# Fitting a nanobody to an Actinomadura globin

The nanobody covers a helical surface on a globin domain-containing protein from Actinomadura. Alanines and larger hydrophobic side chains form much of this surface, alongside serines and charged residues, several of them acidic.

Target sequence: MMLVDPQKLKDNFALVAVNGVDVAEYFYADLFAREPQLRSLFPAGMSKQHEVLLGALSEIVSTVDDQDELVPFLRDLGRRHHDFGVLDEHYAPVGASLIATLAYFTGPGWTEDLERDWRAAYGLVAKVMSDAATELVS

Starting nanobody: EVQLVESGGGLVQPGRSLTLSCAASGFTVRTSGMGWYRQAPGKQRELVAAIFRDITGYADSVKGRFTISRDNAKNSIYLQMNSLRPEDTALYYCARRIRVRGELETVWGQGTQVTVSS

Computed backbone of the complex, before any changes:
Amino acid sequence: MMLVDPQKLKDNFALVAVNGVDVAEYFYADLFAREPQLRSLFPAGMSKQHEVLLGALSEIVSTVDDQDELVPFLRDLGRRHHDFGVLDEHYAPVGASLIATLAYFTGPGWTEDLERDWRAAYGLVAKVMSDAATELVS
Amino acid sequence: EVQLVESGGGLVQPGRSLTLSCAASGFTVRTSGMGWYRQAPGKQRELVAAIFRDITGYADSVKGRFTISRDNAKNSIYLQMNSLRPEDTALYYCARRIRVRGELETVWGQGTQVTVSS
């Protein structure tokens, strides 16, 4: 595992998450602007999805430095997303939207180092999830 | 009515500790994103510590010295400030972000003064 500073990610997420469900609203608005076809995977009302997203992100961030807890959670999450219709090609735009959202709510404190660390963390998360989904197909 | 009441500020010598409290009413702190902000004279308010669910985060200037915590039974959040420095001198506010008429706004307490002076 190659995360250099898990506490940096936890600090940034907590500061962003002070904004509550607006974070999730921004994320999905950005995602659907990038990839309108993804909208069809979600119901018309999004309030539950906003809460679920915040919960999932909280769990991932809180365990980012504890692989024994994180990996089983991500594998289960990846399998559920596959069952929901999420494809491997969807992980990249989701990651881009997540990074954009973190940058937006962080504001002037957003740095190239912080972005690089978040991209690395997302890459690992996405790989664990997509590998679990691929095992189901294979 | 949403209210936030800070307490625990005071005058302390550098290197000492202080604990701030924020009692909330009108909402539940259990799942709310909340934070401690501070405003030094002539400066803008800055977020120094935040808590959301099980995740805590801190500004670089206070990492390792400040700890935010939550007590759901008392509907309160706290800020433990150790190794205080003169630059920590500020009016400290606890705050919650809420949506009002489609815009995100911050509900502030009245603030509690912390003065660190040698």
């Amino acid at each position: 595992m190659m995360l250099v500073d898990p506490q940096k990610l936890k600090d940034n997420f907590a500061l962003v998450a002070v904004n509550g469900v607006d974070v999730a609203e921004y994320f999905y608005a950005d995602l659907f602007a990038r990839e309108p076809q993804l909208r069809s995977l979600f119901p018309a009302g999004m309030s539950k999805q906003h809460e679920v997203l915040l919960g999932a992100l909280s769990e991932i961030v809180s365990t980012v430095d504890d692989q024994d807890e994180l990996v089983p959670f991500l594998r289960d999450l990846g399998r559920r997303h596959h069952d929901f219709g999420v494809l491997d090609e969807h992980y990249a735009p989701v990651g881009a939207s997540l990074i954009a959202t973190l940058a937006y709510f962080t504001g002037p404190g957003w740095t190239e180092d912080l972005e690089r660390d978040w991209r690395a963390a997302y890459g690992l998360v996405a790989k664990v999830m997509s590998d679990a989904a691929t095992e189901l197909v294979s | 009515e949403v209210q936030l009441v800070e307490s625990g500020g005071g005058l302390v010598q550098p290197g000492r500790s202080l604990t701030l409290s924020c009692a909330a009413s009108g909402f539940t702190v259990r799942t709310s994103g909340m934070g401690w902000y501070r405003q030094a004279p002539g400066k803008q308010r800055e977020l120094v510590a935040a808590i959301f669910r099980d995740i805590t985060g801190y500004a670089d200037s206070v990492k390792g010295r400040f700890t935010i915590s939550r007590d759901n039974a008392k509907n309160s959040i706290y800020l433990q400030m150790n190794s205080l420095r003169p630059e920590d001198t500020a009016l400290y506010y606890c705050a919650r972000r809420i949506r009002v008429r489609g815009e995100l706004e911050t509900v502030w307490g009245q603030g509690t003064q912390v003065t660190v002076s040698s």

All structures here are modelled, and their effects on binding are predicted rather than measured. Numbering is sequential along each chain, with no antibody scheme. Residues belong to the binder unless marked as the target's, and each variant is compared with the current lead, initially the starting nanobody.

## 1. G33E

Problem: In which direction does G33E push predicted binding?

Solution: Steeply downward. G33 in CDR1 grazes target A17 and V18, and the variant finds no reliable binding position. A large, charged side chain probably fits poorly against this nonpolar patch.

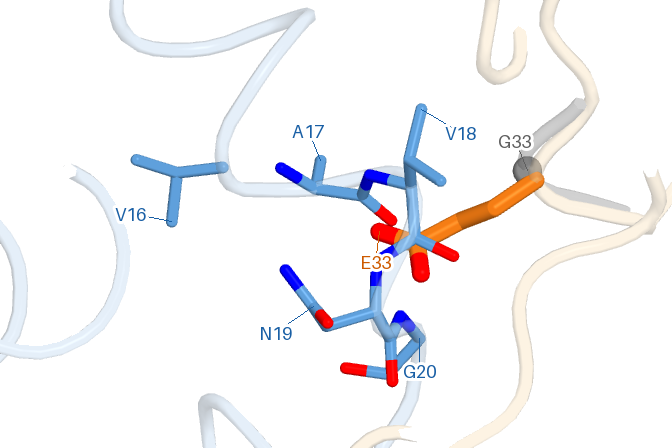
G33E overlaid on the earlier pose, with the old residue gray, the new one orange and target V16 to G20 blue. Only one of the repeated predictions is pictured each time, with dashes for its possible hydrogen bonds; the text follows the consensus of the predictions, so the two can differ.

## 2. A50L+T56W

Problem: Does A50L+T56W undermine what the current lead does well?

Solution: Yes, predicted binding suffers badly. In CDR2, A50 rests against target A14 and L15, while T56 only skims the surface. The variant cannot be placed confidently. Crowding is plausible, but either mutation could be responsible.

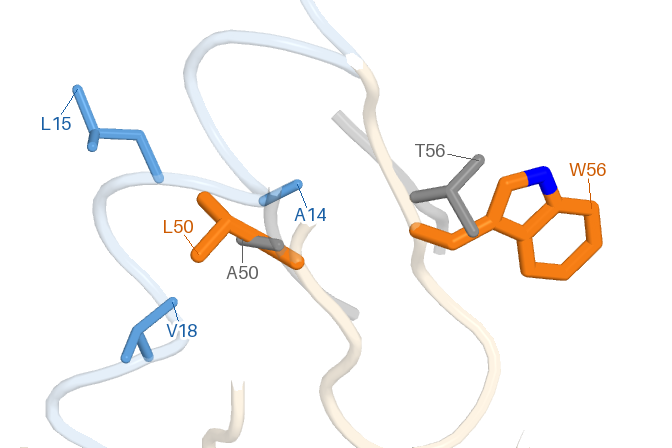
A50L+T56W beside target A14, L15 and V18.

## 3. Y58L

Problem: Can Y58L be regarded as beneficial for engaging the target?

Solution: Yes, the predicted gain is large, and this becomes the current lead. Either CDR2 residue hydrogen-bonds through its backbone to target D11. Elsewhere, I55 loses packing against target A14, and R97 against target V18, so the contacts do not explain the gain.

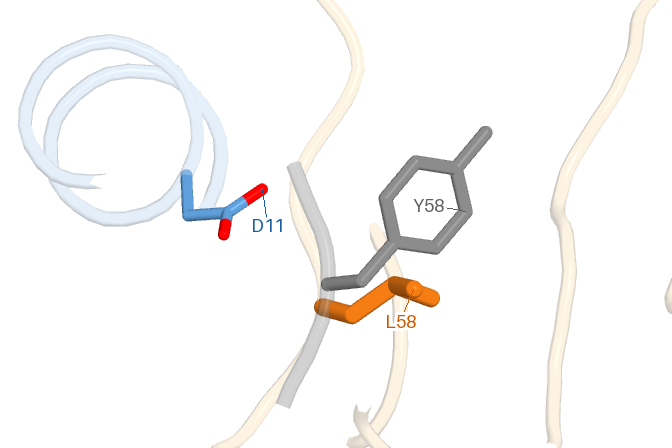
Y58L beside target D11.

## 4. R53S+G57N+R97K

Problem: Which way does R53S+G57N+R97K move predicted binding?

Solution: Far downward. In the current lead, R53 and G57 of CDR2 brush the target, while R97 of CDR3 meets target N19 and forms a salt bridge with target D22. The variant has no dependable pose, leaving the individual effects unresolved.

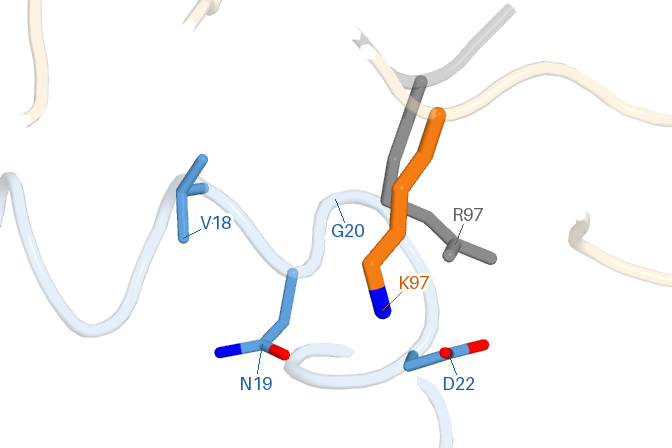
R97K overlaid on the earlier pose, with target V18, N19, G20 and D22.

## 5. T56K+G57Y+T106D

Problem: Does T56K+G57Y+T106D weaken the current lead's predicted hold?

Solution: Yes, greatly. Y57 presses on target A14 and L15, but L58 loses its bond to target D11, and A50 its packing on target L15. Tyrosine may wedge CDR2 away, although it is not isolated here. K56 makes only glancing contact, and position 106 makes no lasting contact before or after.

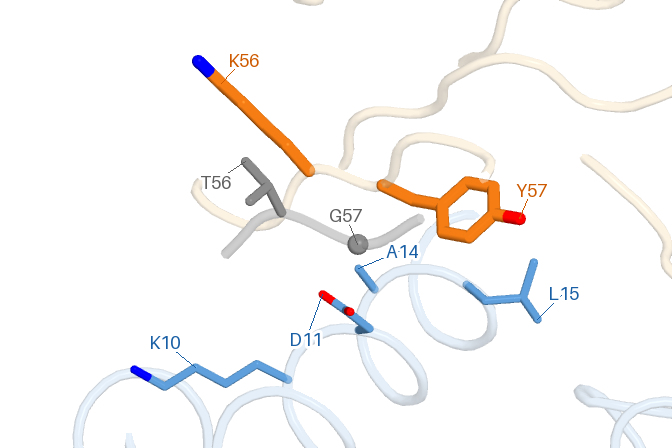
T56K+G57Y with target K10, D11, A14 and L15.

## 6. I55V

Problem: Is I55V beneficial for predicted binding?

Solution: Yes, and it is carried forward. Valine keeps isoleucine's contacts with target K10, F13, S58, V61 and S62, while R53 gains packing against target S58. Trimming one carbon may let CDR2 settle more comfortably.

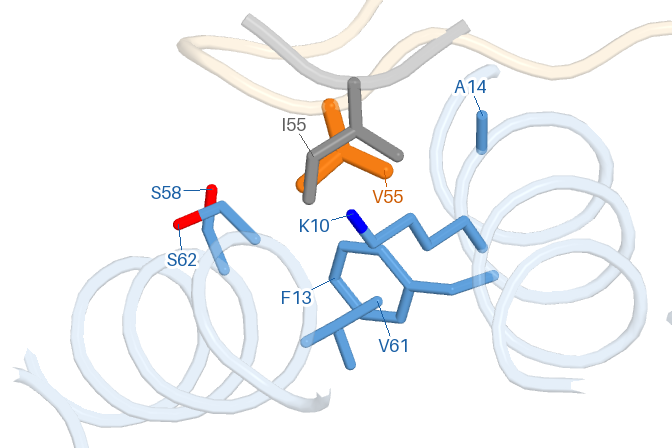
I55V among target K10, F13, A14, S58, V61 and S62.

## 7. L58Y

Problem: Where does L58Y send predicted binding?

Solution: Downward. The backbone bond to target D11 persists, and framework L47 even gains contact with target V18. Leucine is again preferred, for reasons the contacts do not reveal.

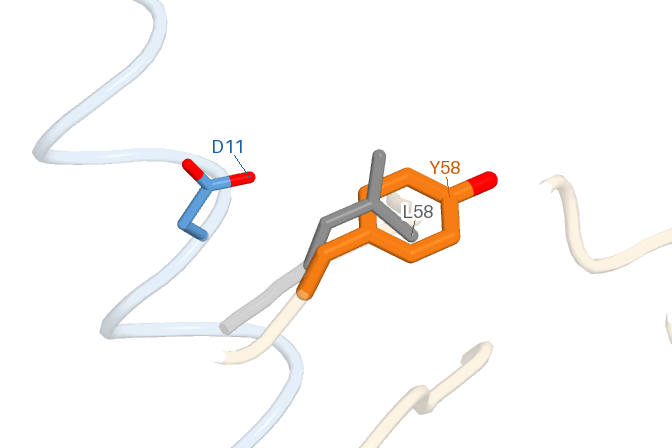
L58Y beside target D11.

## 8. M34I+R97K

Problem: Does M34I+R97K undermine the current lead?

Solution: No, it builds on the predicted binding, and both mutations stay. K97 preserves the salt bridge to target D22 and adds a hydrogen bond to target N19. I34 in CDR1, like methionine, scarcely reaches target V18. The new bond may help, but neither mutation is tested alone.

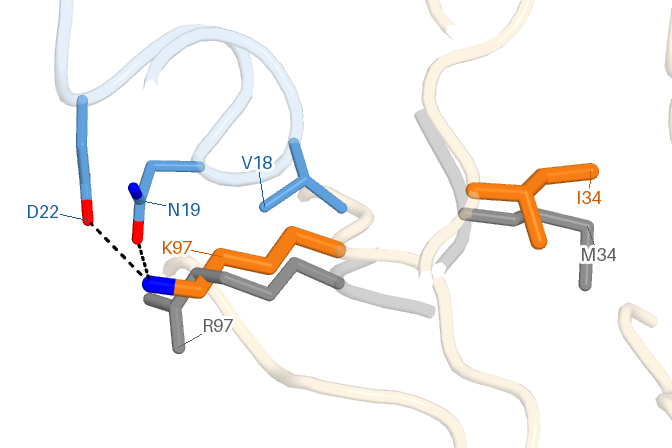
M34I+R97K with target V18, N19 and D22.

## 9. G57P

Problem: Can G57P be counted as helpful?

Solution: No, it is predicted to be highly detrimental. G57 lies lightly against target K10, D11, A14 and L15, and with proline no convincing complex emerges. The ring adds bulk and restricts the backbone, and either could disrupt this close approach.

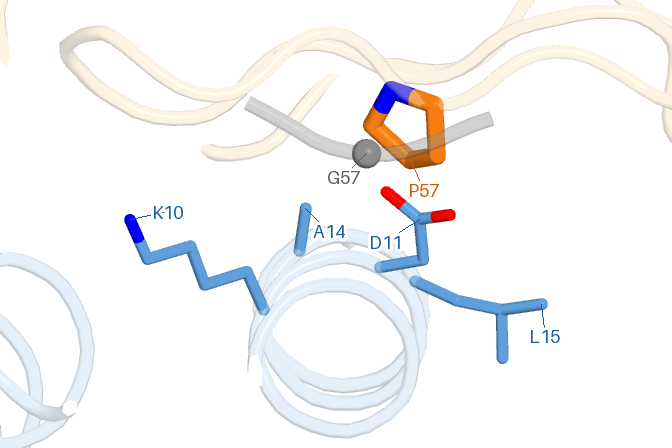
G57P facing target K10, D11, A14 and L15.

## 10. A50W

Problem: In which direction does A50W push predicted binding?

Solution: Sharply downward. Alanine's methyl group fits against target A14 and L15, whereas the tryptophan variant cannot be reliably positioned. There is probably no room for its large ring system.

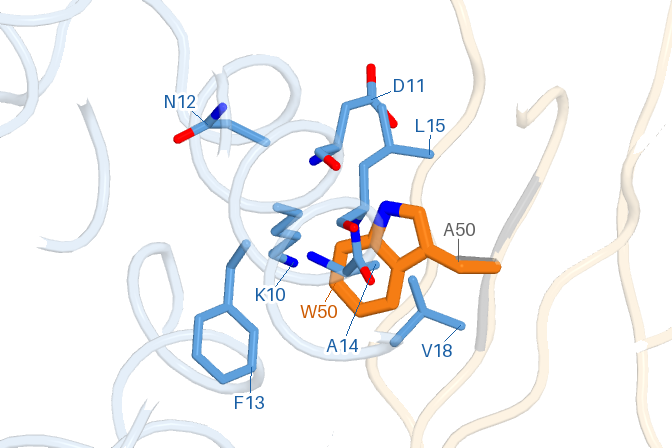
A50W overlaid on the earlier pose, with target K10 to L15 and V18.

## 11. V55S+L104K

Problem: Does V55S+L104K erode the current lead's predicted binding?

Solution: Yes, it does. S55 hydrogen-bonds to target S58 but keeps only target F13 among valine's packing partners. In CDR3, K104 trades leucine's contact with target V21 for a salt bridge to target D22. The lost packing seems to outweigh the polar gains.

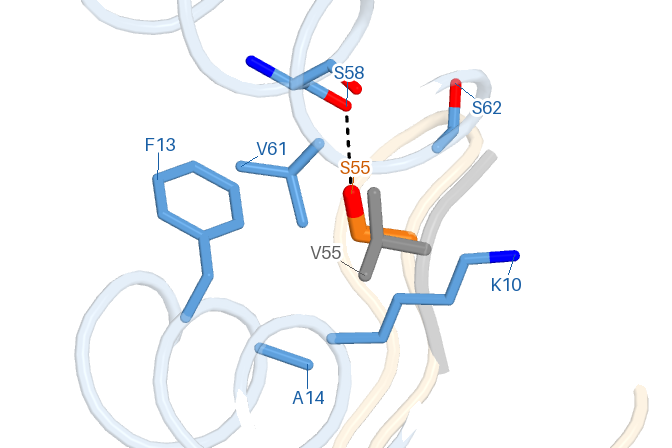
V55S among target K10, F13, A14, S58, V61 and S62.

## 12. V55H+L58N+L104E

Problem: Is V55H+L58N+L104E good for engaging the target?

Solution: No, the predicted loss is large. H55 hydrogen-bonds to target S58 and S62 but leaves target K10. N58 loses the backbone bond to target D11, and E104 brings negative charge close to acidic target D22. Any of these could contribute.

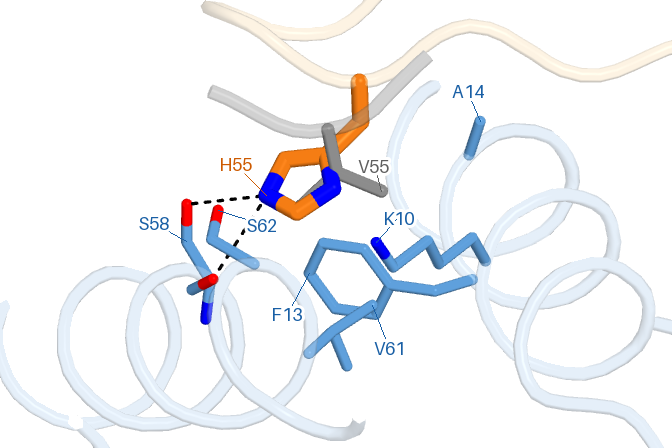
V55H among target K10, F13, A14, S58, V61 and S62.

## 13. G57Y

Problem: Which way does G57Y alone shift predicted binding?

Solution: Far downward. Tyrosine packs against target D11 and A14, which glycine only brushes, but A50 loses target A14 and L15, and V55 loses target K10. Bulk here apparently pries neighboring residues off the helix.

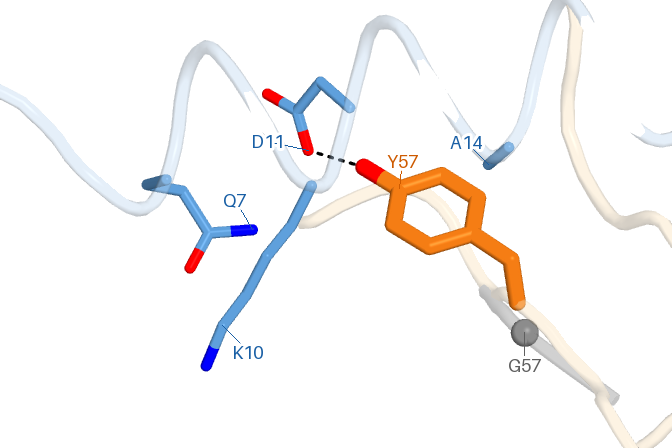
G57Y with the old binder overlaid on the new pose, beside target Q7, K10, D11 and A14.

## 14. V55Q

Problem: Does V55Q undercut what the current lead achieves?

Solution: Yes, predicted binding falls severely. Glutamine hydrogen-bonds to target S58 but gives up packing there and on target K10. R53 also loses its salt bridge to target E51, and A50 shifts from target A14 to V18. This site seems to favor compact hydrophobic packing over hydrogen bonds.

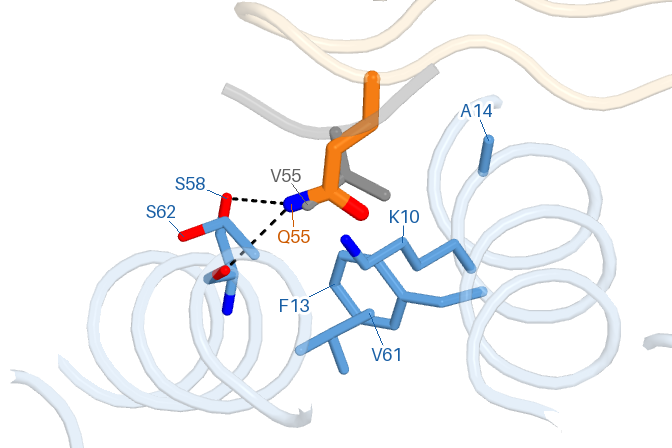
V55Q among target K10, F13, A14, S58, V61 and S62.

## 15. G33A+L104R+E105V

Problem: Can G33A+L104R+E105V be regarded as beneficial?

Solution: Yes, predicted binding improves, making this the current lead. A33 gains packing on target A17. R104 leaves target V21 but forms salt bridges with target D22 and E25, while R53 loses its bridge to target E51. Position 105 has no stable contact either way. Closer packing and complementary charge may both help, though their shares are unknown.

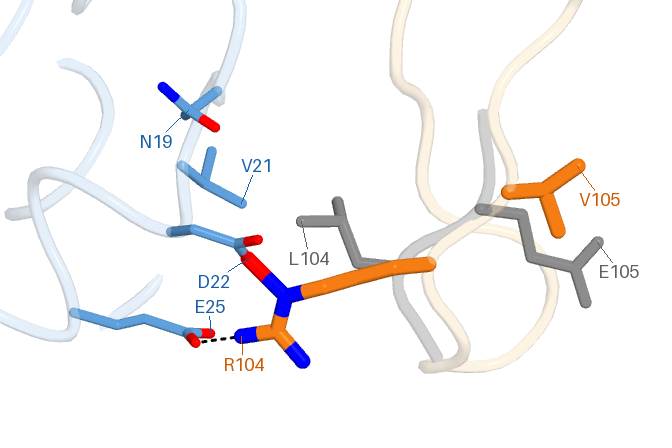
L104R+E105V with target N19, V21, D22 and E25.

## 16. R104H

Problem: Where does R104H take predicted binding?

Solution: Essentially nowhere, so R104 stays. Histidine replaces arginine's salt bridges with a hydrogen bond to target D22, and R99 loses its own bridge to that residue. A polar partner may be enough here.

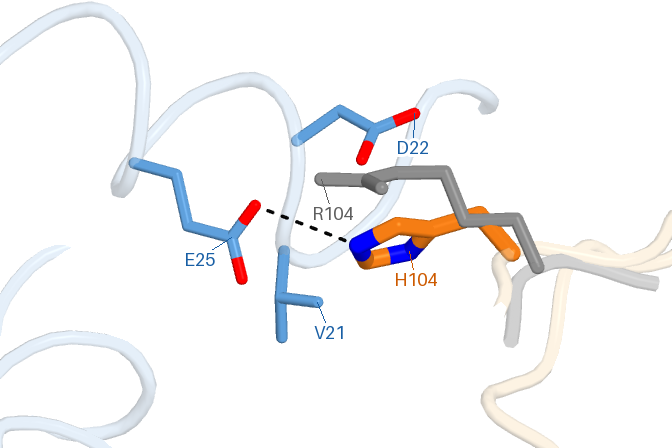
R104H beside target V21, D22 and E25.

## 17. R99Y

Problem: Does R99Y undermine the current lead?

Solution: No, it keeps pace in predicted binding, though R99 is retained. Tyrosine preserves this CDR3 position's packing on target V21 and hydrogen-bonds to target E25. That apparently offsets losing the salt bridges to target D22 and E25.

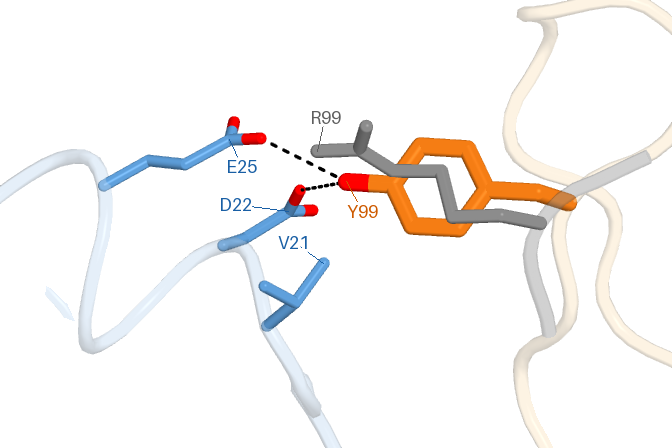
R99Y beside target V21, D22 and E25.

## 18. G57K

Problem: Is G57K beneficial for predicted binding?

Solution: No, it is strongly detrimental, and no trustworthy pose emerges. Although lysine could in principle pair with nearby target D11, the space around glycine is probably too tight.

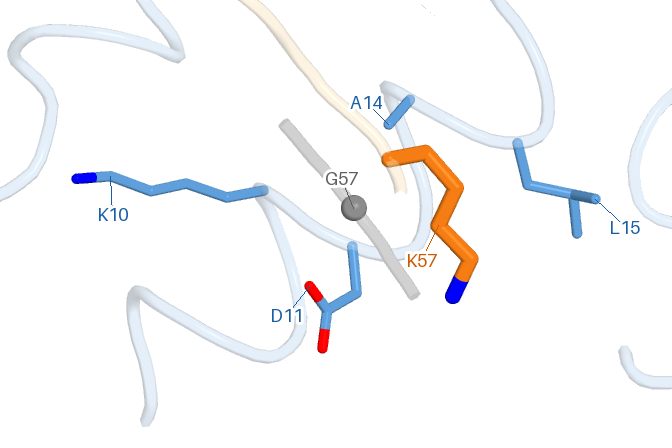
G57K facing target K10, D11, A14 and L15.

## What this target wants

The best design carries G33A+M34I+I55V+Y58L+R97K+L104R+E105V. Its interface is confidently modelled, and it is predicted to bind far better than the start.

Final sequence: EVQLVESGGGLVQPGRSLTLSCAASGFTVRTSAIGWYRQAPGKQRELVAAIFRDVTGLADSVKGRFTISRDNAKNSIYLQMNSLRPEDTALYYCARKIRVRGERVTVWGQGTQVTVSS

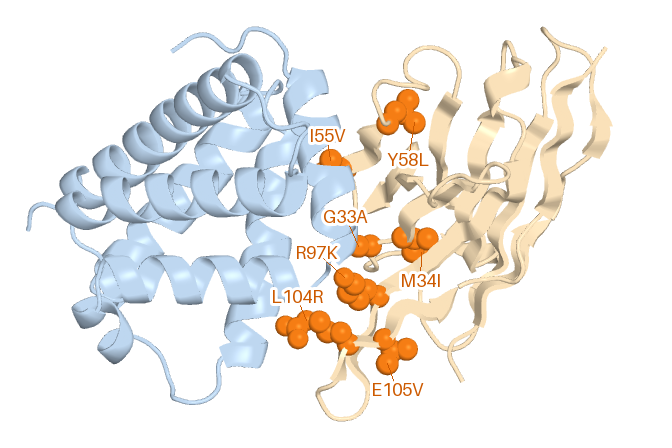
The final complex, with the target pale blue, the binder pale orange and side chains that differ from the start as orange spheres.

The predictions favor a close-fitting CDR2: alanine at 50 against target A14 and L15, compact hydrophobic valine at 55, glycine at 57, and leucine over tyrosine at 58. F52 packs against target F13, A17, L54 and S58, framework L47 covers target L15 and V18, and framework K63 pairs with target D11, although no variant tests these binder positions.

In CDR3, the predictions favor positive or hydrogen-bonding side chains facing target N19, D22 and E25. K97, R99 and R104 fill that role, and either Y99 or H104 serves about as well.

The changes they disfavor are bulk at 50, replacement of glycine at 57, polar side chains at 55, and glutamate at 33, where alanine fits. Negative charge at 104 also looks unfavorable, though it appears only alongside other mutations.